# Nanobody mutations against a Microbacterium DUF6891 protein

A lone tryptophan on a helix marks this binding site, which also includes acidic residues and proline-rich loops. The target is a DUF6891 domain-containing protein from Microbacterium, and the binder is a nanobody. All structures and outcomes are computed rather than measured, reflecting how a model judges each variant's predicted interface.

Target sequence: MGFLDRLFGKNVPAPQAAPLASDPNLAELRRTAQDAVIPGFRDFDEVVQQVQDVHELDDAATAEAVVREVWAERRRVEQGWPSVTEGDRLRTAFAILEARGFVARADFTCCNTCGTAEIDDERTPAPSDETGAPQFREWAYTFFHQQDAERLAEEPAHLFLTFSAFAPLRDLDPGLLAAADVGDEAARSEVWRQTDARVGRIVADALAEAGLPVEWDGDPAHRIVIPLPQWRNRLPGTAPATA

Starting nanobody: QVQLQESGGGLVQPGSSLRLSCAASGFPTFNPRMHWVRQAPGKGPEWVSIINKDGTTTNYATSVKGRFSISRDNPSKTLYLQMNSLRPEDSAVYYCARINPRLFFFYGFGEAIEYRGQGTQVTVSS

The two are predicted to dock like this:
Amino acid sequence: MGFLDRLFGKNVPAPQAAPLASDPNLAELRRTAQDAVIPGFRDFDEVVQQVQDVHELDDAATAEAVVREVWAERRRVEQGWPSVTEGDRLRTAFAILEARGFVARADFTCCNTCGTAEIDDERTPAPSDETGAPQFREWAYTFFHQQDAERLAEEPAHLFLTFSAFAPLRDLDPGLLAAADVGDEAARSEVWRQTDARVGRIVADALAEAGLPVEWDGDPAHRIVIPLPQWRNRLPGTAPATA
Amino acid sequence: QVQLQESGGGLVQPGSSLRLSCAASGFPTFNPRMHWVRQAPGKGPEWVSIINKDGTTTNYATSVKGRFSISRDNPSKTLYLQMNSLRPEDSAVYYCARINPRLFFFYGFGEAIEYRGQGTQVTVSS
Repeated sequence: MGFLDRLFGKNVPAPQAAPLASDPNLAELRRTAQDAVIPGFRDFDEVVQQVQDVHELDDAATAEAVVREVWAERRRVEQGWPSVTEGDRLRTAFAILEARGFVARADFTCCNTCGTAEIDDERTPAPSDETGAPQFREWAYTFFHQQDAERLAEEPAHLFLTFSAFAPLRDLDPGLLAAADVGDEAARSEVWRQTDARVGRIVADALAEAGLPVEWDGDPAHRIVIPLPQWRNRLPGTAPATA
Repeated sequence: QVQLQESGGGLVQPGSSLRLSCAASGFPTFNPRMHWVRQAPGKGPEWVSIINKDGTTTNYATSVKGRFSISRDNPSKTLYLQMNSLRPEDSAVYYCARINPRLFFFYGFGEAIEYRGQGTQVTVSS
């Protein structure tokens, strides 16, 4: 069940006009806009559409006015930031990972279940080889979903990364691999556990190499966490001019 | 419910061409990475071709490369396989399919097929 689906199940009346800033309904619109704007992954029009959908507004005018105000405030705050921010470091980490054969995606789908189901579609087909199996450029992945991204508006912020491989490693203990190959389910589970642990270590190391703090205990059942006093990521563009 | 239905097979002579179609239904949008696979009598399934979600990247098994061309039309939810210069060894039931790569390495290729249709028979005989 996606984030937007849960919100649309609530019957909150849409406001008729753009009320004064002290209106409680305007405060709710503003919170939704802040959660969508502050992470810095969505363009202006996407955020307007999200606010309009979440609050079931009849037209875009109220949503646009609120988002424009939040966007302008964020753009002003950005002017005081250092040239390299946490958003830049995350992009660097993702570039490191992609060079190592990862699919790395930000703000990817509504939730972990959808992201895990869809991330395989992000792979790039590669030329076939003699195995008779389809080949891909990428062997592993990491992502965080839209709900993870929205929590970056909180202070302190925590970003949770999901990760795994598209195929099990073949350089593990030969006895373990042999047991897994002949159908031993405990061995298959252990092959995947060791595979995912190595993927997680690669992700954690890339984040650290890029200068991000990392909290992870090495257990692939646990997501990797980037704990931050605040999240700074410059918006992807300017708000369209008013008519 | 996702449903896939292949069509366009038939009995043809060596050197002929056929165009296979795969109609998809039950998707809200038709956007997954898709494959063609084939299965000859008494043999396991064999991967034939792959196309990414927007149709910009394709690849082929060595046995068909240069003769077969995969394409898709996402608005009509249809996948295609153009088969040229057909040979007797291309005779098989052809399926459009979605594959789970995590299952392939332990369970074999046949078990990795998450969805496929009923298939369409292609027979190349003189």

Numbering is sequential along each chain and follows no antibody scheme. Every mutation is in the binder, and each mutant is compared with the baseline, the best design so far.

## R to L at position 102

Problem: R102 in CDR3 lies against that tryptophan, target W192, and hydrogen-bonds to target S164 and the A165 backbone. Can leucine take its place?

Solution: The mutant underperforms in silico, so R102 stays. The model cannot place it confidently, perhaps because leucine lacks arginine's reach and hydrogen-bond donors.

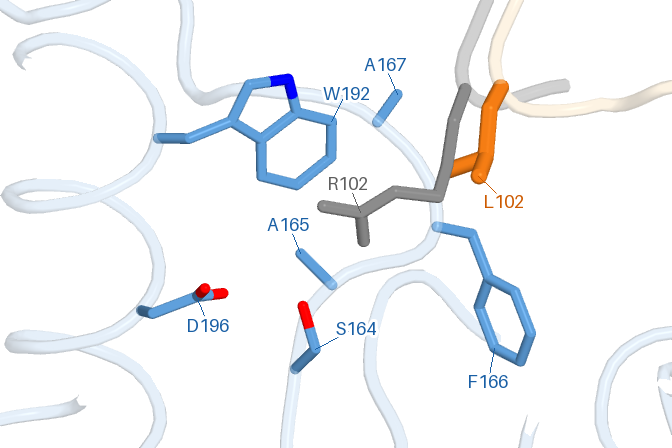
R to L at position 102, with the old side chain gray, the new one orange and target residues, including S164, A165 and W192, blue. The close-ups each come from a single predicted structure, whose polar contacts are dashed; the text counts only contacts that most of the models share.

## F to D at position 106

Problem: F106 in CDR3 nestles among target P168, A180 and R188, and its backbone hydrogen-bonds to R188. How does aspartate fare?

Solution: It is predicted to be deleterious, and F106 remains. No reliable pose emerges. Even with an arginine nearby, a small charged group probably cannot replace the ring's broad nonpolar surface.

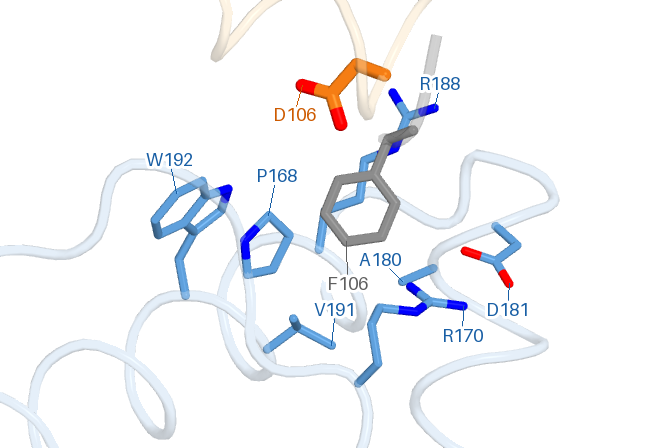
F to D at position 106, beside target P168, A180 and R188.

## P to M at position 101

Problem: P101 in CDR3 rests against target D120 and R123. What happens with methionine?

Solution: The result is a predicted gain, and M101 enters the baseline. It contacts target P134 and F136, while binder R33 adds packing against target D120. The longer, flexible side chain seems to reach a hydrophobic patch that proline misses.

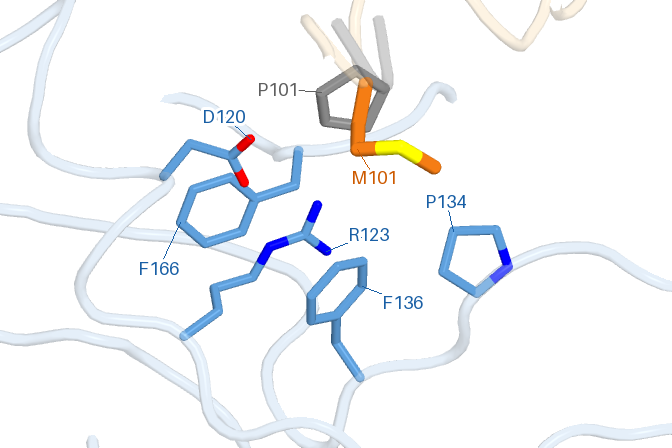
P to M at position 101, with target D120, R123, P134 and F136.

## I to L at position 50

Problem: I50 in CDR2 touches target P125 and F136. Does shifting its branch point, as leucine does, matter?

Solution: The mutant ranks higher and becomes the baseline. L50 keeps the same partners, while binder R33, N52 and N59 lose packing against target D121, P125 and A126, respectively. These contacts do not explain the gain.

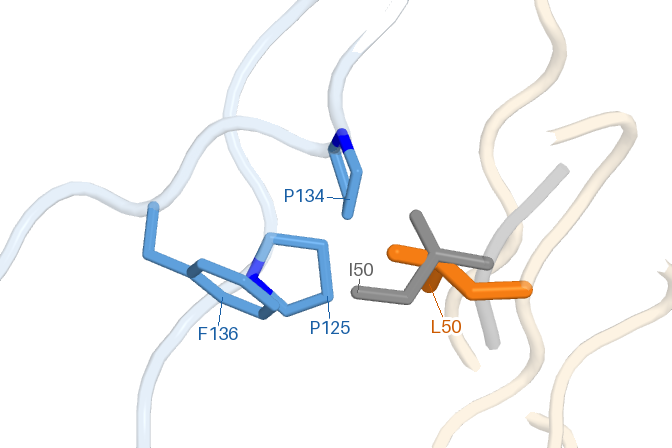
I to L at position 50, near target P125, P134 and F136.

## L to V at position 50

Problem: L50 now sits against target P125 and F136. How does the smaller valine compare?

Solution: It is predicted to be neutral, so L50 stays. V50 reaches P125 but not F136, while binder R33, N52 and N59 gain packing against target D121, P125 and P127, respectively. These changes may offset one another.

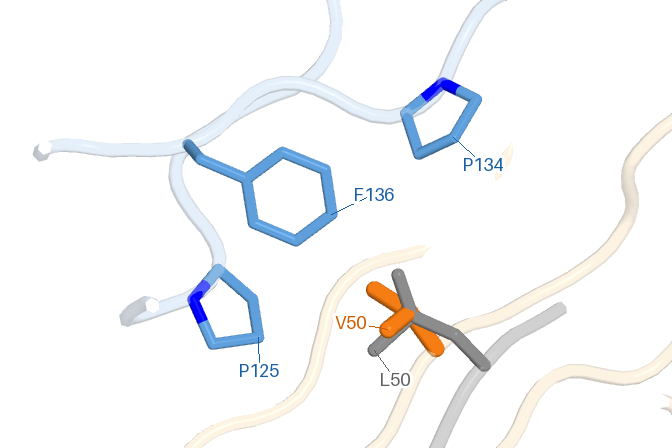
L to V at position 50, with target P125, P134 and F136.

## R to I at position 33

Problem: R33 in CDR1 forms a salt bridge with target D120 and hydrogen-bonds to its backbone. It also touches target F136 and lies near the positive R123. What does isoleucine do here?

Solution: This mutant outperforms the baseline in silico and replaces it. I33 contacts target D121, R123 and F136, with a hydrogen bond from its backbone to D121. Binder R102 now pairs with target D120. The mutation plausibly relieves charge repulsion while another arginine takes over the salt bridge.

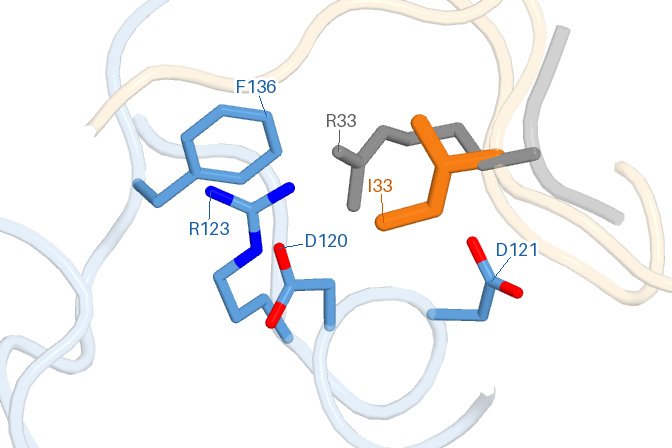
R to I at position 33, among target D120, D121, R123 and F136.

## F to V at position 105

Problem: F105 in CDR3 leans on target P168 and R170. What follows from trading its ring for valine?

Solution: The two rank about equally, and F105 is retained. V105 touches the same residues, suggesting that a smaller nonpolar group suffices.

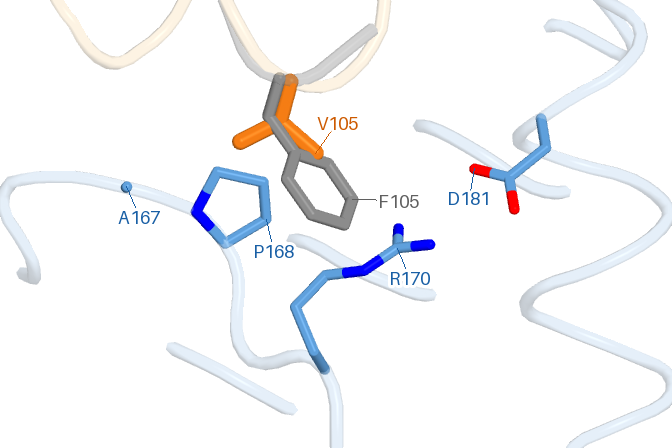
F to V at position 105, beside target P168 and R170.

## L to I at position 50

Problem: L50 currently contacts target P125, P134 and F136. What if isoleucine returns?

Solution: The reversal is predicted to be beneficial and is carried forward. I50 touches target P125 and F136 only, and binder I33 loses contact with F136, which hardly explains a gain. Position 33 has changed since leucine ranked higher, so the preferred shape may depend on that neighbor.

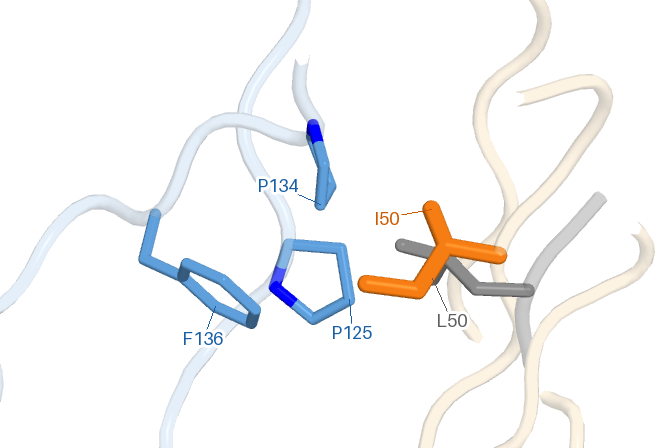
L to I at position 50, near target P125, P134 and F136.

## T to N at position 29

Problem: T29 in CDR1 makes no lasting contact with the target. Does asparagine make a difference?

Solution: Predicted binding is essentially unchanged, and T29 stays. N29 finds no consistent partner either, probably because the position lies outside the interface.

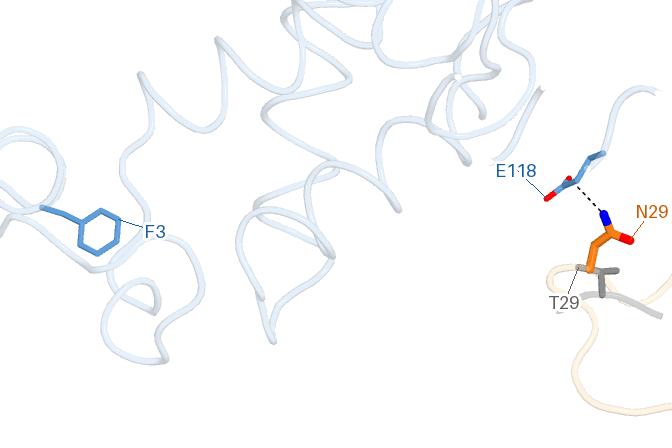
T to N at position 29, with target F3 and E118.

## M to P at position 101

Problem: In this baseline, M101 rests on target P134. How does restoring proline turn out?

Solution: It brings a large predicted loss, so M101 is kept. P101 touches target R123, and binder N59 gains contact with target P127. However, binder R102 loses its packing and backbone hydrogen bond with target F166, and binder F106 loses its hydrogen bond to target R188. Methionine may help seat this whole stretch of CDR3.

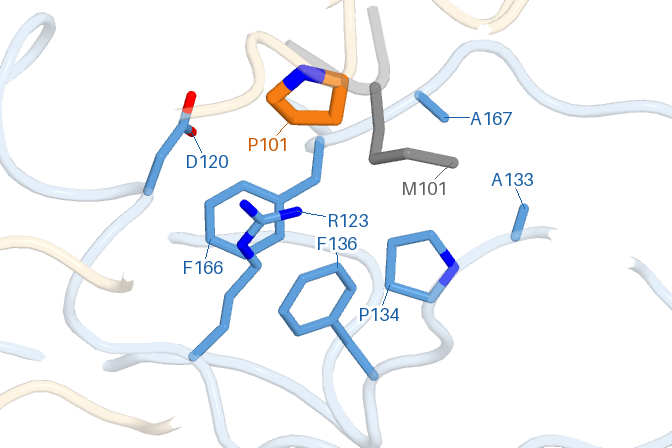
M to P at position 101, among target R123, P134, F136 and F166.

## P to Y at position 32

Problem: P32 in CDR1 only grazes target D121. What does tyrosine's extra bulk do?

Solution: The mutant ranks about level with the baseline, which keeps P32. Y32 settles against D121, but a ring beside an acidic residue apparently adds little.

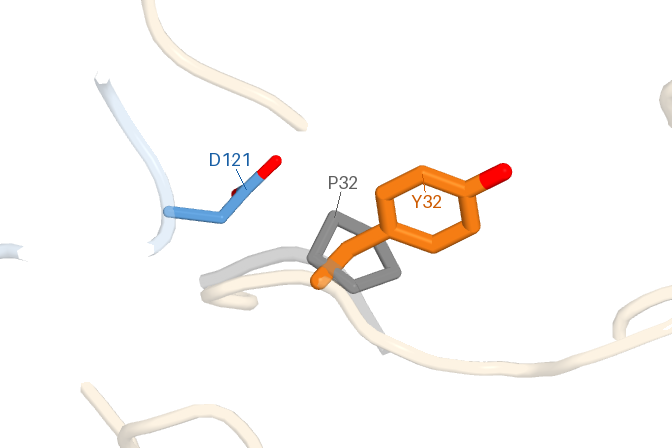
P to Y at position 32, next to target D121.

## Y to M at position 107

Problem: Y107 in CDR3 lies along target R188 and hydrogen-bonds to it. How does methionine compare?

Solution: The mutant is a poorer predicted binder, so Y107 remains. M107 has no stable partner, and binder F106 loses its hydrogen bond to target R188 and its contact with V191. Tyrosine's ring and hydroxyl likely steady the loop against this helix.

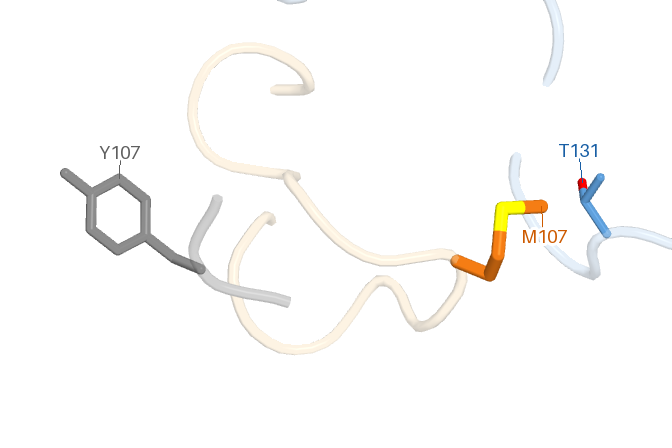
Y to M at position 107, with the old binder overlaid on the new pose and target T131 drawn.

## F to V at position 104

Problem: F104 in CDR3 touches target A133. What is the effect of valine?

Solution: The mutation is neutral in silico and is not adopted. V104 loses regular contact with the target, while binder N59 picks up target P127. The A133 contact appears dispensable.

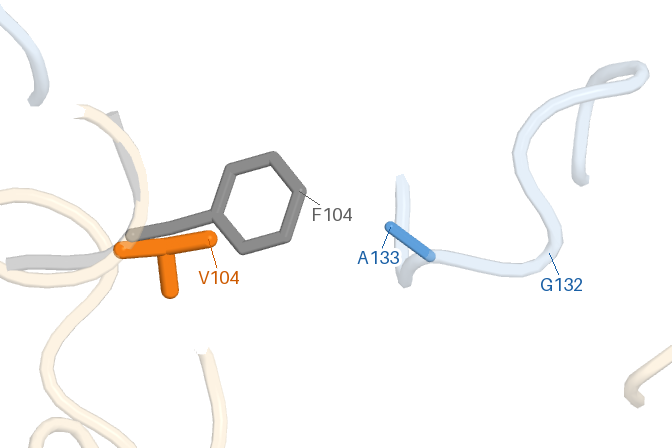
F to V at position 104, beside target G132 and A133.

## N to F at position 52

Problem: N52 in CDR2 sits against target P125. Does phenylalanine suit that proline?

Solution: The mutant ranks far lower, and N52 stays. The model finds no convincing arrangement for the complex. Aromatic rings often stack well on proline, but there may be too little room here.

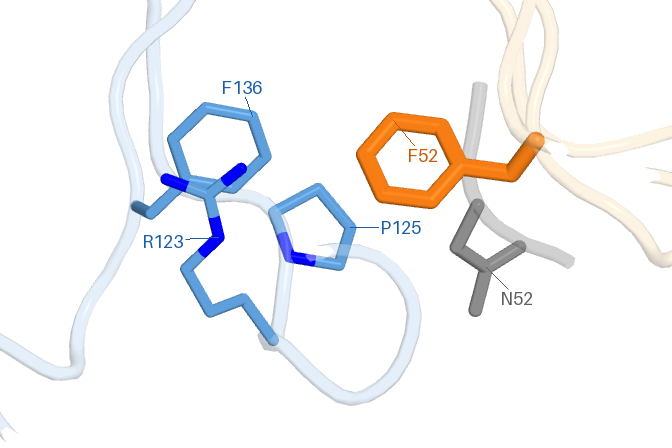
N to F at position 52, near target R123, P125 and F136.

## I to Y at position 33

Problem: I33 contacts target D121 and R123, and its backbone hydrogen-bonds to D121. How does tyrosine fare?

Solution: It is predicted to be strongly deleterious, leaving I33 in place. The pose is too uncertain to interpret. A wide, rigid ring may not fit where isoleucine or a flexible arginine can.

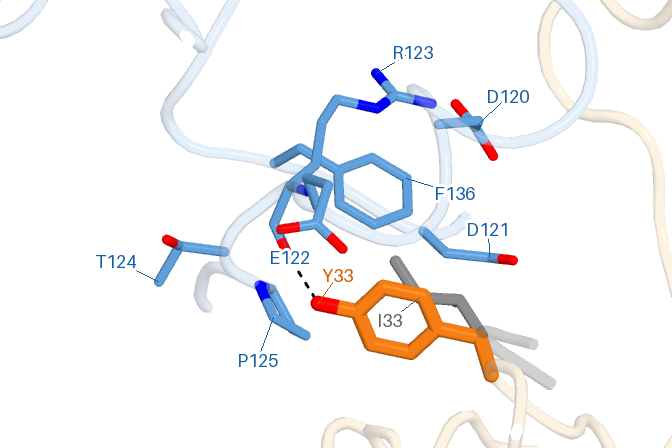
I to Y at position 33, among target D120, D121, R123 and F136.

## F to N at position 109

Problem: F109 in CDR3 just brushes target P134. What happens with asparagine?

Solution: The mutant underperforms by a wide margin in silico, so F109 is retained. N109 makes no persistent target contact, and binder R102 loses its backbone hydrogen bond with target F166. Direct contact seems too slight to explain this, so the ring may support the shape of CDR3.

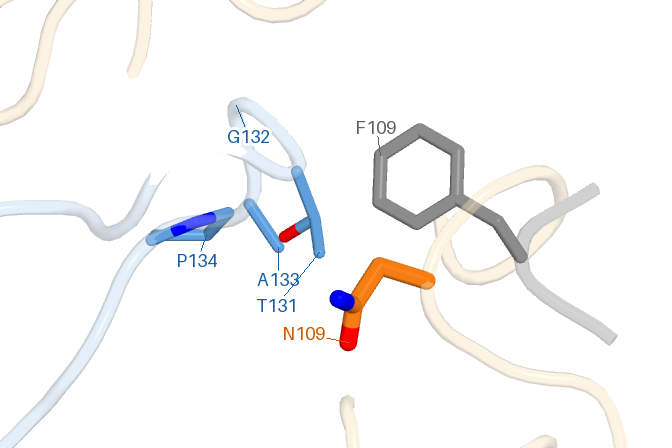
F to N at position 109, near target A133 and P134.

## I to Y at position 50

Problem: I50 lies against target P125 and F136. What does an aromatic side chain do there?

Solution: This mutant is a far poorer predicted binder, and I50 stays. No dependable pose results. Since isoleucine, leucine and valine are all accommodated, tyrosine is probably too bulky or too polar.

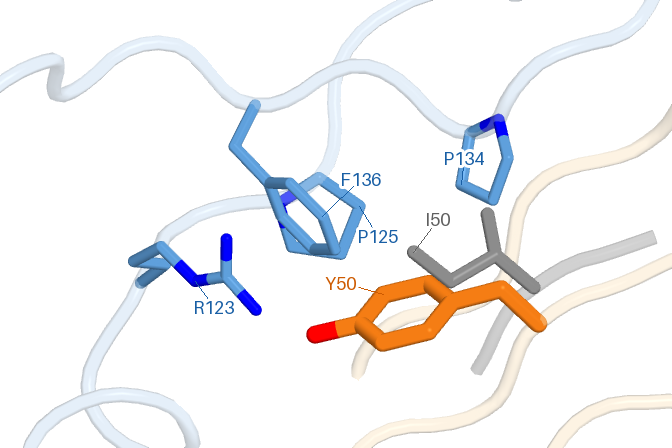
I to Y at position 50, with target R123, P125, P134 and F136.

## The final design

The best design ranks far higher than the start and has a confidently predicted interface. It carries R to I at position 33 and P to M at position 101, with position 50 back at isoleucine.

Final sequence: QVQLQESGGGLVQPGSSLRLSCAASGFPTFNPIMHWVRQAPGKGPEWVSIINKDGTTTNYATSVKGRFSISRDNPSKTLYLQMNSLRPEDSAVYYCARINMRLFFFYGFGEAIEYRGQGTQVTVSS

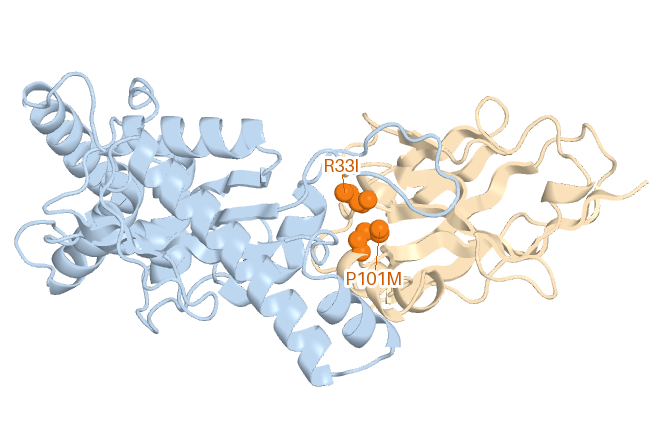
The final complex, with the target pale blue, the binder pale orange and side chains that differ from the start as orange spheres.

## What does this target want from a binder?

The predictions favor an interface carried largely by CDR3. Methionine at 101 reaches target P134, and arginine at 102 spans target D120, A165, F166 and W192. Phenylalanine at 106 offers a broad nonpolar face to target P168, A180, R188 and V191, while tyrosine at 107 hydrogen-bonds to R188. Phenylalanine is also preferred at 109, possibly as internal support.

In CDR1 and CDR2, the model prefers isoleucine at both 33 and 50, and the compact asparagine at 52. Binder K53 and R98 form modelled salt bridges with target E122 and D121, respectively, though no mutant tests them. Positions 29, 32, 104 and 105 tolerate the mutations tried.

The predictions argue against aromatic bulk at 33, 50 or 52, positive charge at 33 beside target R123, proline at 101, and small polar or charged residues at 106 or 109. They also disfavor replacing the hydrogen-bonding side chains at 102 and 107 with nonpolar ones.